Antibody variants against ribosomal protein bS20

The target is small ribosomal subunit protein bS20 from Bacillales: MPNIKQAKKRARKSEEQRVKNQAFKSSMRTAIKEFDKKVEADDIEGAKNVFVLAEQKLDKAAQKGLIHKNTAARKKSQLERKLNQAQATAS

The starting antibody Fv, numbered sequentially along its heavy (HC) and light (LC) chains, is: VH: QVQLVQSGAEVKKPGASVKVSCKAFGYIFTDFFIHWVRQAPGQGLEWVGWINIGSGKTNYAQKFQGRVTMTRDTSISTAYMELSRLRSDDTAVYYCARRAVDHNGLGIWGQGTMVTVSS VL: DIQMTQSPSSVSASVGDRVTIACRASESIYTSLNWYQQRPGKAPQLLIYAASKLESGVPSRFSGSGSGTDFTLTINSLQPEDFATYYCQQYYSSSKTFGGGTKLEIK

The predicted pose of the binder on its target:
């Protein structure tokens, strides 16, 4: 009888965590998508702001184990390269 | 040193097309967008659209969809705006402009090109 | 499209006066607003970006304020060279809409 109650509690907690993790990953992907939109619309001010947000979410996702740290690092480098291109100076 | 230099004045008849050029100096042309803005005599500024010089992608104001085409030739650092099926109310000075390096303000402007549409 | 309404359409003022020009957006644009000055026969010149930030080389007598839908450009102590037309422009949306302009005239 106690083992059945403990198993039900664990199943409920696991599903709650799964939902939270998917919501966080979705917010991370949304931030990356918004960054690309800002760059594509010549909105460098918006791109800078969203870049900071996207970096924070990528780092947090890696910290939570939701993505590999190497995946986070590669994606951050890609975003930074796009931002640097959009802010290239004369000559 | 950063400069945008536009083509000379044009006189056109209704129904014709006009192509205005904007040559860029003093910066890496492919790193920035070019915006086009027009101004009818005695009237305010009106945004026409932009072109991403690096990719060639464009975005036009809804009013001009289907009549405007923005292009560029990166080998001569020149952007173009072509407006077709001209009407008398297209009579305006047409400007090209570029944003500042680190913000969205249009800090660099061409001298303007007067396009007159008359019968 | 986001509509930008400037008021007044013209202002008559003297050298040394303080002038305030208003710009209203039809929906919130946060702080995504530029101000331009245009002298007769010249291309526009950027004065203010991000609603309140002064472009390099612009005199400190110019200032911008506001967020959301209501914005102002203020010129403290007008100089002879400030008699021009002023435009706001939103850049929040994909259409970069300008206000109708405010002509600042002497006296």

All structures and outcomes here are computed, from predictions assessed at the binding interface, rather than measured.

1. Q: HC F33 in CDR-H1 rests against target E40, A41 and D42. In predicted binding, is HC F33L an improvement or a regression over the starting design?

A: A regression. Leucine keeps target A41 and D42 but loses E40, and the antibody shifts. HC N52 and S55 gain hydrogen bonds to target E40, but these apparently cannot offset losses that include the bond from HC H35 to target D42.

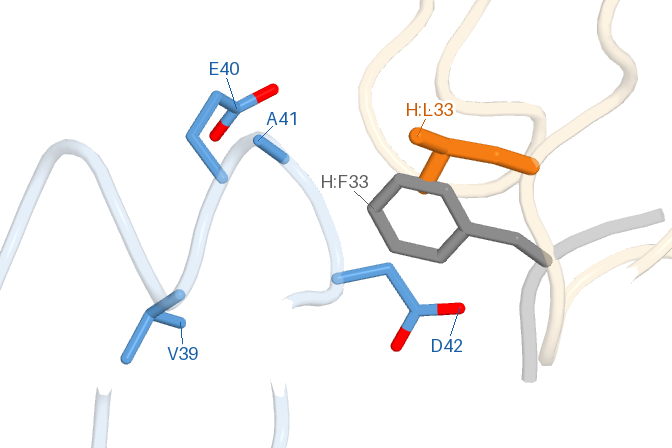
HC F33L, with the old side chain gray, the new one orange and target V39 to D42 blue. These views use one predicted model apiece and draw its polar contacts as dashes; a bond that most other predictions lack is treated as absent in the text.

2. Q: HC I28 in CDR-H1 grazes target S91. True or false: with HC I28E, predicted binding falls below that of the starting design.

A: False; it holds about level. Glutamate finds no lasting contact, and there is probably little to lose here. The starting design stays.

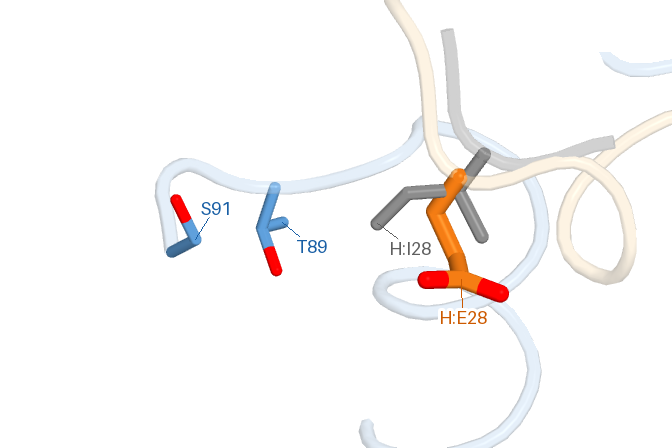
HC I28E near target T89 and S91.

3. Q: In CDR-H1, HC G26 has no stable contact, while HC F33 lies against target E40 to D42. Is predicted binding diminished with HC G26E plus F33W?

A: Yes, greatly. The complex cannot be modelled reliably, so contacts offer no explanation, and neither change can be blamed alone.

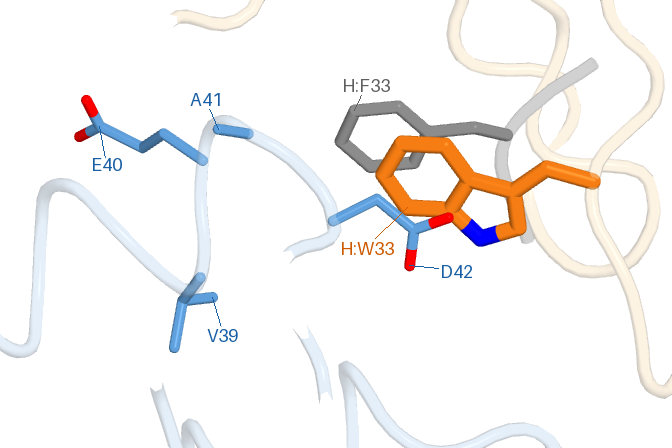
HC F33W beside target V39 to D42.

4. Q: LC K96 in CDR-L3 only brushes target A41. In modelled binding, is LC K96R an improvement or a regression over the starting design?

A: An improvement, and it is carried forward. Arginine hydrogen-bonds to the backbone of target A41 and D42, although HC K57 loses its salt bridge with target E40. The longer, branched side chain probably reaches carbonyls that lysine misses.

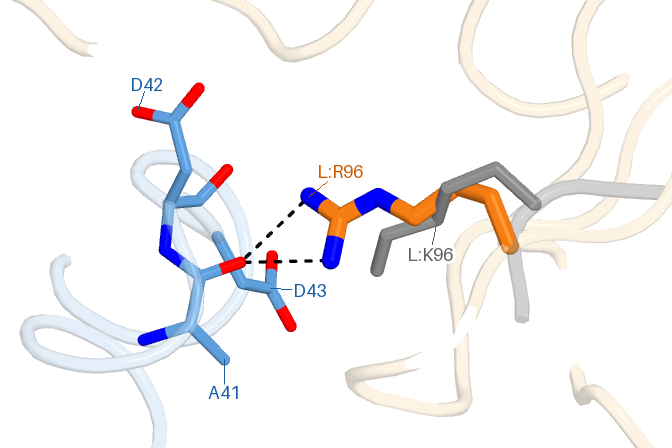
LC K96R beside target A41, D42 and D43.

5. Q: HC G107 in CDR-H3 makes no lasting target contact. True or false: with HC G107A, the antibody is predicted to bind less well than the best design so far.

A: False; it is expected to bind about as well. The added methyl group also finds no partner and is not kept.

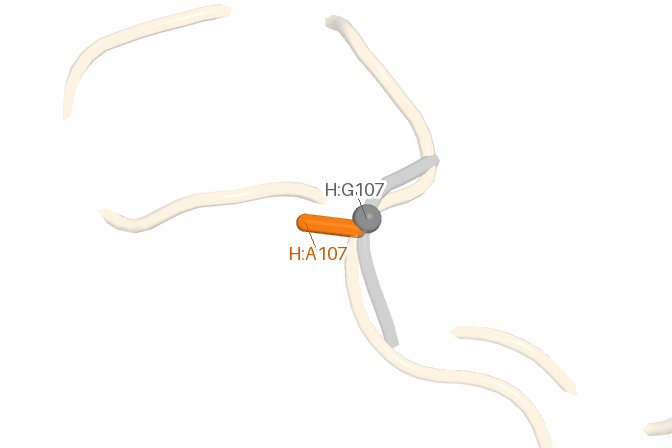
HC G107A, with no target residue near enough to draw.

6. Q: HC N104 in CDR-H3 hydrogen-bonds to target D43 and the backbone of I44 and E45, while LC Y92 in CDR-L3 skims target K38. Is predicted binding diminished with HC N104G plus LC Y92I?

A: Yes, diminished. Glycine loses those hydrogen bonds, while isoleucine still skims target K38. The missing polar side chain is the likelier cause, though the changes are not separated.

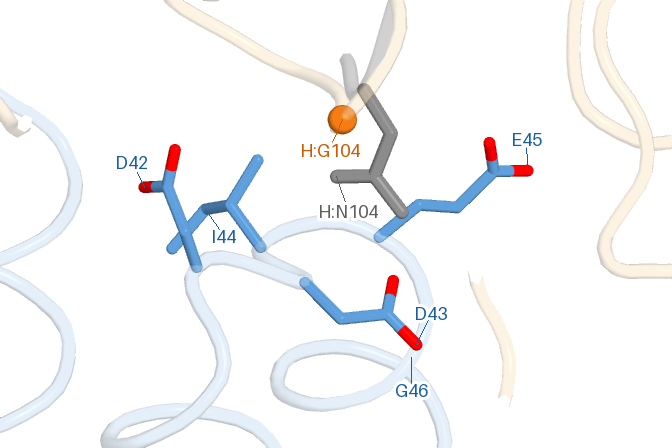
HC N104G beside target D42 to G46.

7. Q: HC F33 now sits against target E40 and D42. In predicted binding, is HC F33M an improvement or a regression over the best design so far?

A: A large regression. Methionine touches target E40, A41 and D42, and HC K57 regains its salt bridge, so the contacts do not explain the drop.

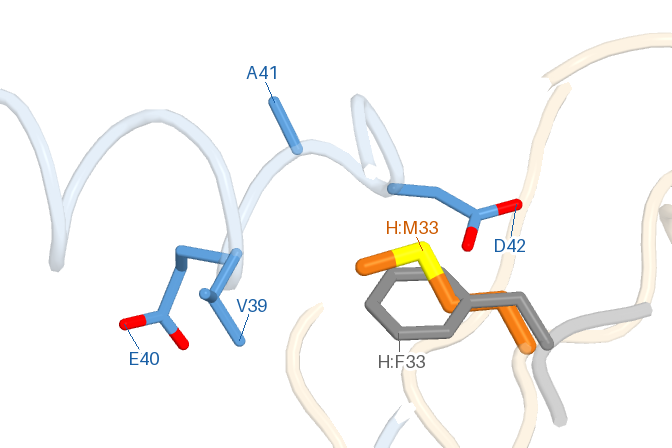
HC F33M beside target V39 to D42.

8. Q: LC R96 hydrogen-bonds to the backbone of target A41 and D42. True or false: with LC R96F, the modelled antibody no longer binds as well.

A: True, it is predicted to bind less well. Phenylalanine holds no steady contact, presumably because its ring has no donor for backbone carbonyls.

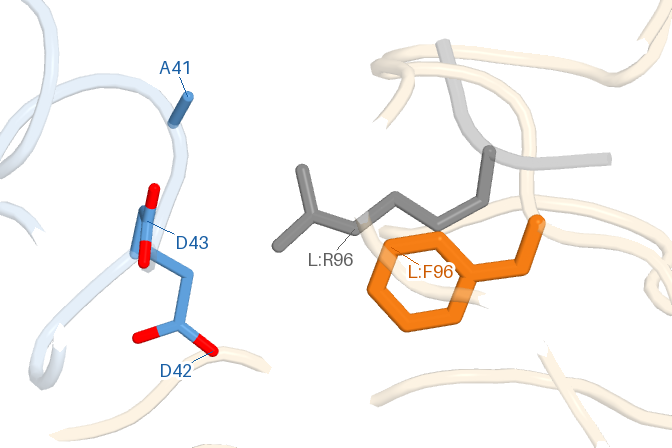
LC R96F near target A41, D42 and D43.

9. Q: HC F32 in CDR-H1 leans on target A88. HC R99 in CDR-H3 forms a salt bridge with target D42, touches I44 and hydrogen-bonds to the A86 backbone. Is predicted binding diminished with HC F32R plus R99F?

A: Yes, sharply, and no dependable arrangement emerges. Removing the charge partner of target D42 is a plausible cause, but HC F32R may contribute.

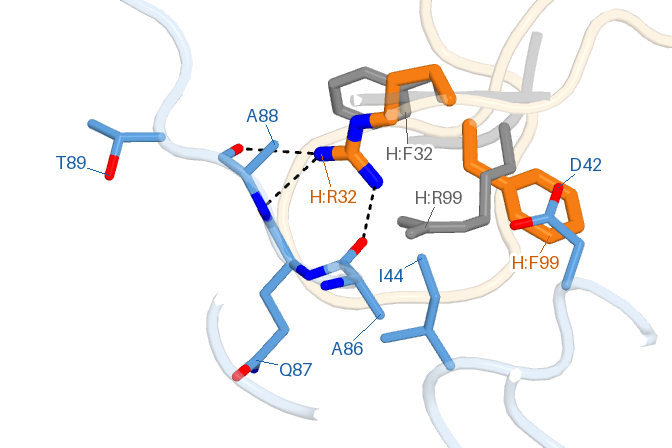
HC F32R and R99F with target D42, I44 and A86 to T89.

10. Q: HC F33 contacts target E40 and D42, and HC N104 hydrogen-bonds along target D43 to E45. In computed binding, is HC F33N plus N104S an improvement or a regression?

A: An improvement, and both changes are kept. HC N33 hydrogen-bonds to the target E40 backbone and still touches D42, while HC S104 bonds to target I44 and E45. HC N52 and K57 also engage target E40, though HC D102 and H103 lose contacts. Small polar side chains may suit this acidic stretch, but this trial alone cannot divide the credit.

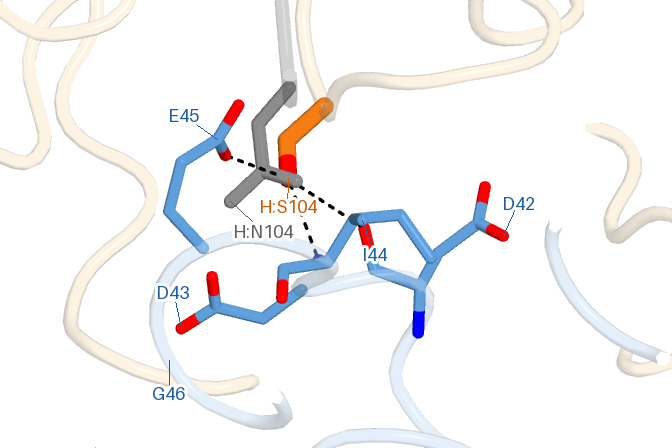
HC N104S beside target D42 to G46.

11. Q: HC S104 hydrogen-bonds to target E45 and the I44 backbone. True or false: with HC S104N, predicted binding falls below that of the best design so far.

A: False; it is about equal, and serine stays. Asparagine restores the bond to target D43 and holds the neighbouring backbone. Since either residue serves, the previous gain probably comes from HC F33N, whose amide can bond to backbone as phenylalanine, leucine and methionine side chains cannot.

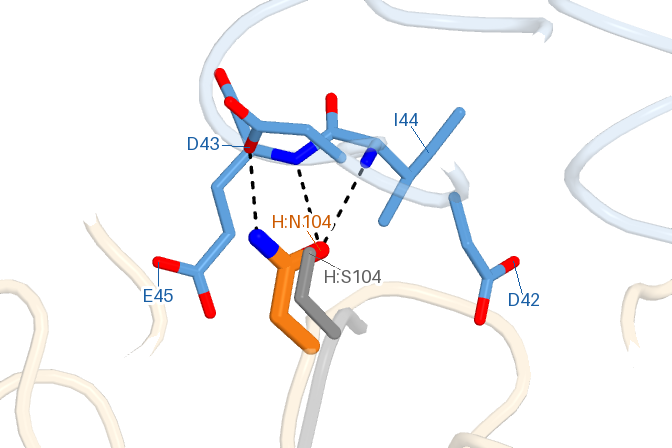
HC S104N beside target D42 to E45.

12. Q: Framework residue LC Y49 grazes target E45, and LC R96 bonds to the backbone of target A41 and D42. Is predicted binding diminished with LC Y49F plus R96Y?

A: Yes, greatly. Phenylalanine still grazes target E45, but tyrosine only brushes A41 and D42. The antibody shifts, and LC Y91 loses its hydrogen bond to target E45. Losing arginine's backbone bonds probably matters, as in trial 8, though LC Y49F may add to the cost.

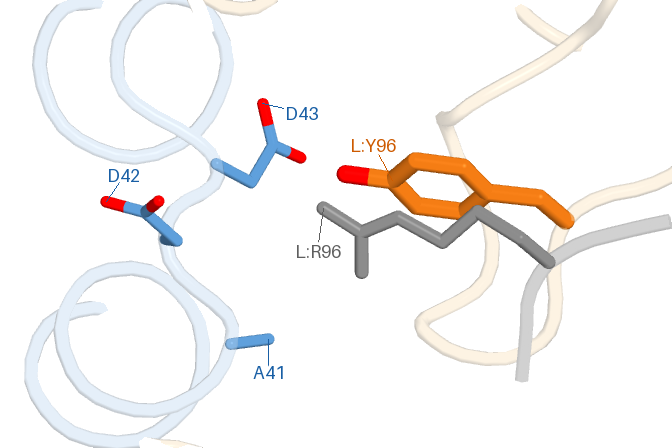
LC R96Y near target A41, D42 and D43.

13. Q: HC D31 in CDR-H1 now scarcely reaches target T89. In predicted binding, is HC D31N an improvement or a regression over the best design so far?

A: An improvement, and it is retained. Asparagine hydrogen-bonds to the backbone of target Q85 and A88, and HC I28 settles against target A88 and T89, although some contacts with target E45 go. The amide can donate hydrogen bonds where a carboxylate cannot, which likely helps secure the target's C-terminal tail.

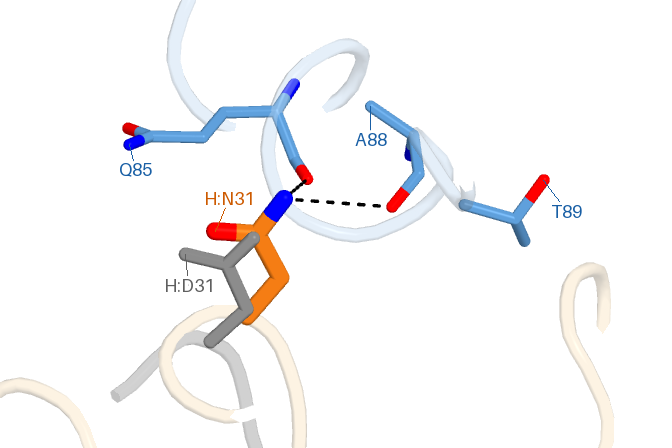
HC D31N beside target Q85, A88 and T89.

14. Q: HC S104 now hydrogen-bonds to target D43 and the backbone of I44 and E45. True or false: with HC S104N in this background, the antibody is expected to bind less well.

A: False; predicted binding is again similar, and serine stays. Asparagine bonds to the same target residues, which suggests that both do the same job.

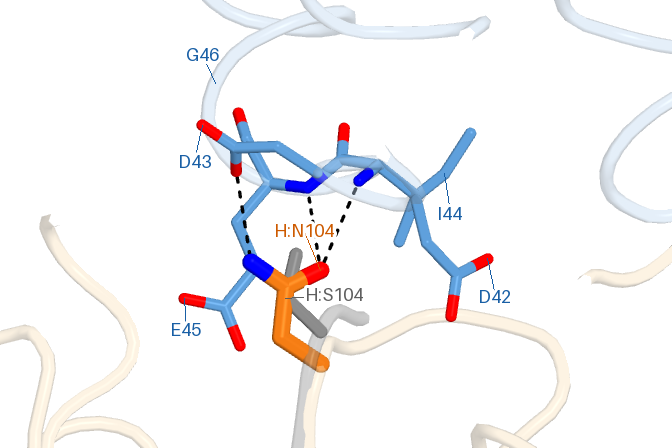
HC S104N beside target D42 to G46.

15. Q: HC I28 lies along target A88 to A90, with a backbone-to-backbone hydrogen bond to T89. Is modelled binding diminished in the HC I28M variant?

A: No, it is about the same, and isoleucine stays. Methionine covers target T89 to S91 and keeps the backbone bond, which probably needs no particular side chain.

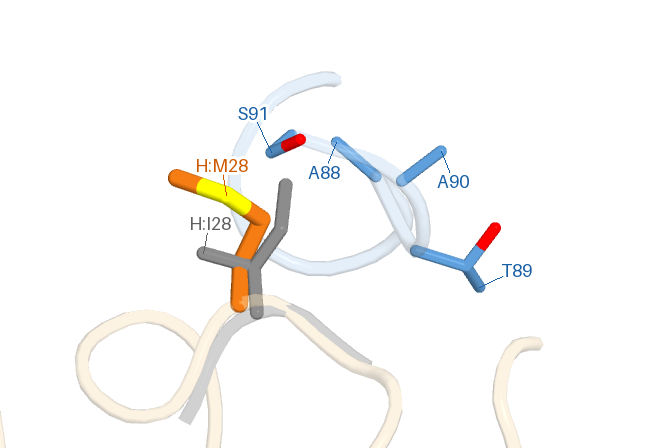
HC I28M along target A88 to S91.

16. Q: HC R99 pairs with target D42 and contacts I44 and A86, while LC Y91 in CDR-L3 rests on target D43. In predicted binding, is HC R99E plus LC Y91R an improvement or a regression?

A: A large regression, with no trustworthy model of the complex. Glutamate would be expected to repel target D42, but the share due to LC Y91R is unknown.

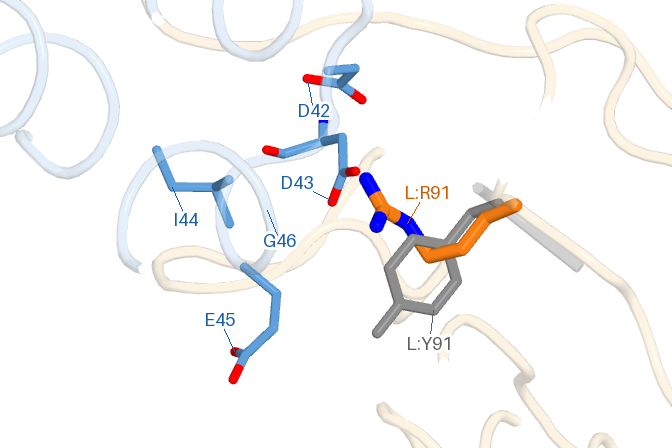
LC Y91R, laid onto the earlier design's pose, near target D42 to G46.

17. Q: HC H35 in CDR-H1 hydrogen-bonds to target D42, and the backbone of HC D102 in CDR-H3 bonds to target K48. True or false: with HC H35W plus D102I, predicted binding falls below that of the best design so far.

A: True, it is weaker. Both bonds survive, and tryptophan also presses against target D42. LC K53 loses its salt bridge with target E45, which may contribute, but the contacts do not single out either change.

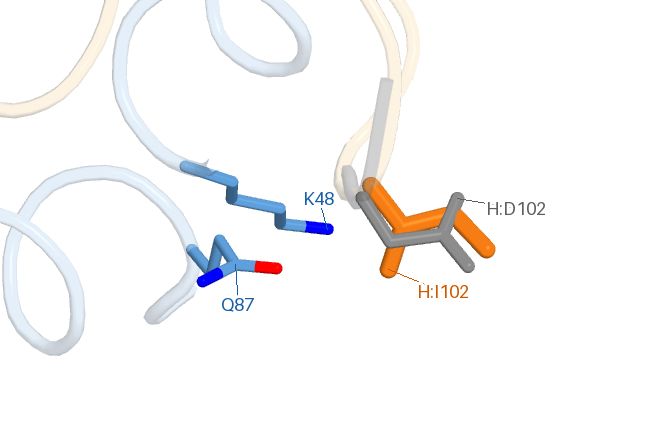
HC D102I near target K48 and Q87.

The best design overall comes from trial 13. It carries HC D31N, F33N and N104S with LC K96R, and is predicted to bind far better than the start: VH: QVQLVQSGAEVKKPGASVKVSCKAFGYIFTNFNIHWVRQAPGQGLEWVGWINIGSGKTNYAQKFQGRVTMTRDTSISTAYMELSRLRSDDTAVYYCARRAVDHSGLGIWGQGTMVTVSS VL: DIQMTQSPSSVSASVGDRVTIACRASESIYTSLNWYQQRPGKAPQLLIYAASKLESGVPSRFSGSGSGTDFTLTINSLQPEDFATYYCQQYYSSSRTFGGGTKLEIK

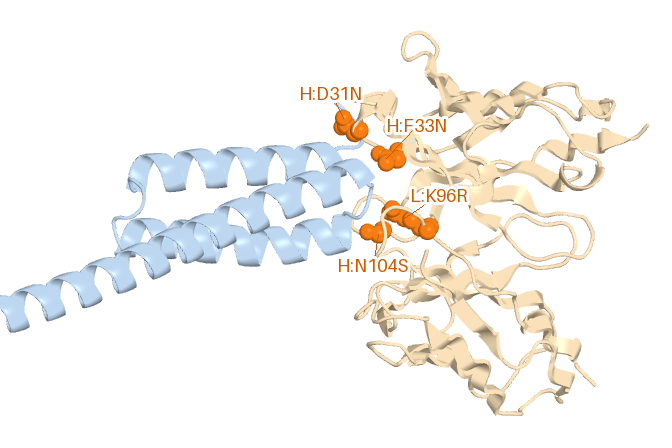
The final complex, with the target pale blue, the antibody pale orange and side chains that differ from the start as orange spheres.

The predictions favor hydrogen-bond donors and positive charges around the target's acidic stretch from E40 to E45. HC R99 and H35 hold target D42, while HC K57 and LC K53 pair with target E40 and E45, respectively. Reaching the target's backbone appears especially useful: arginine at LC 96 bonds to A41 and D42, asparagine at HC 33 to E40, and asparagine at HC 31 to Q85 and A88. HC 104 suits a small polar residue, either serine or asparagine, and HC 28 accepts isoleucine or methionine against the target's tail.

The predictions disfavor leucine or methionine at HC 33 and phenylalanine in place of LC R96. Replacing HC R99, or placing glycine at HC 104, tyrosine at LC 96 or tryptophan at HC 33 or 35, also looks costly, though each is seen only alongside another change.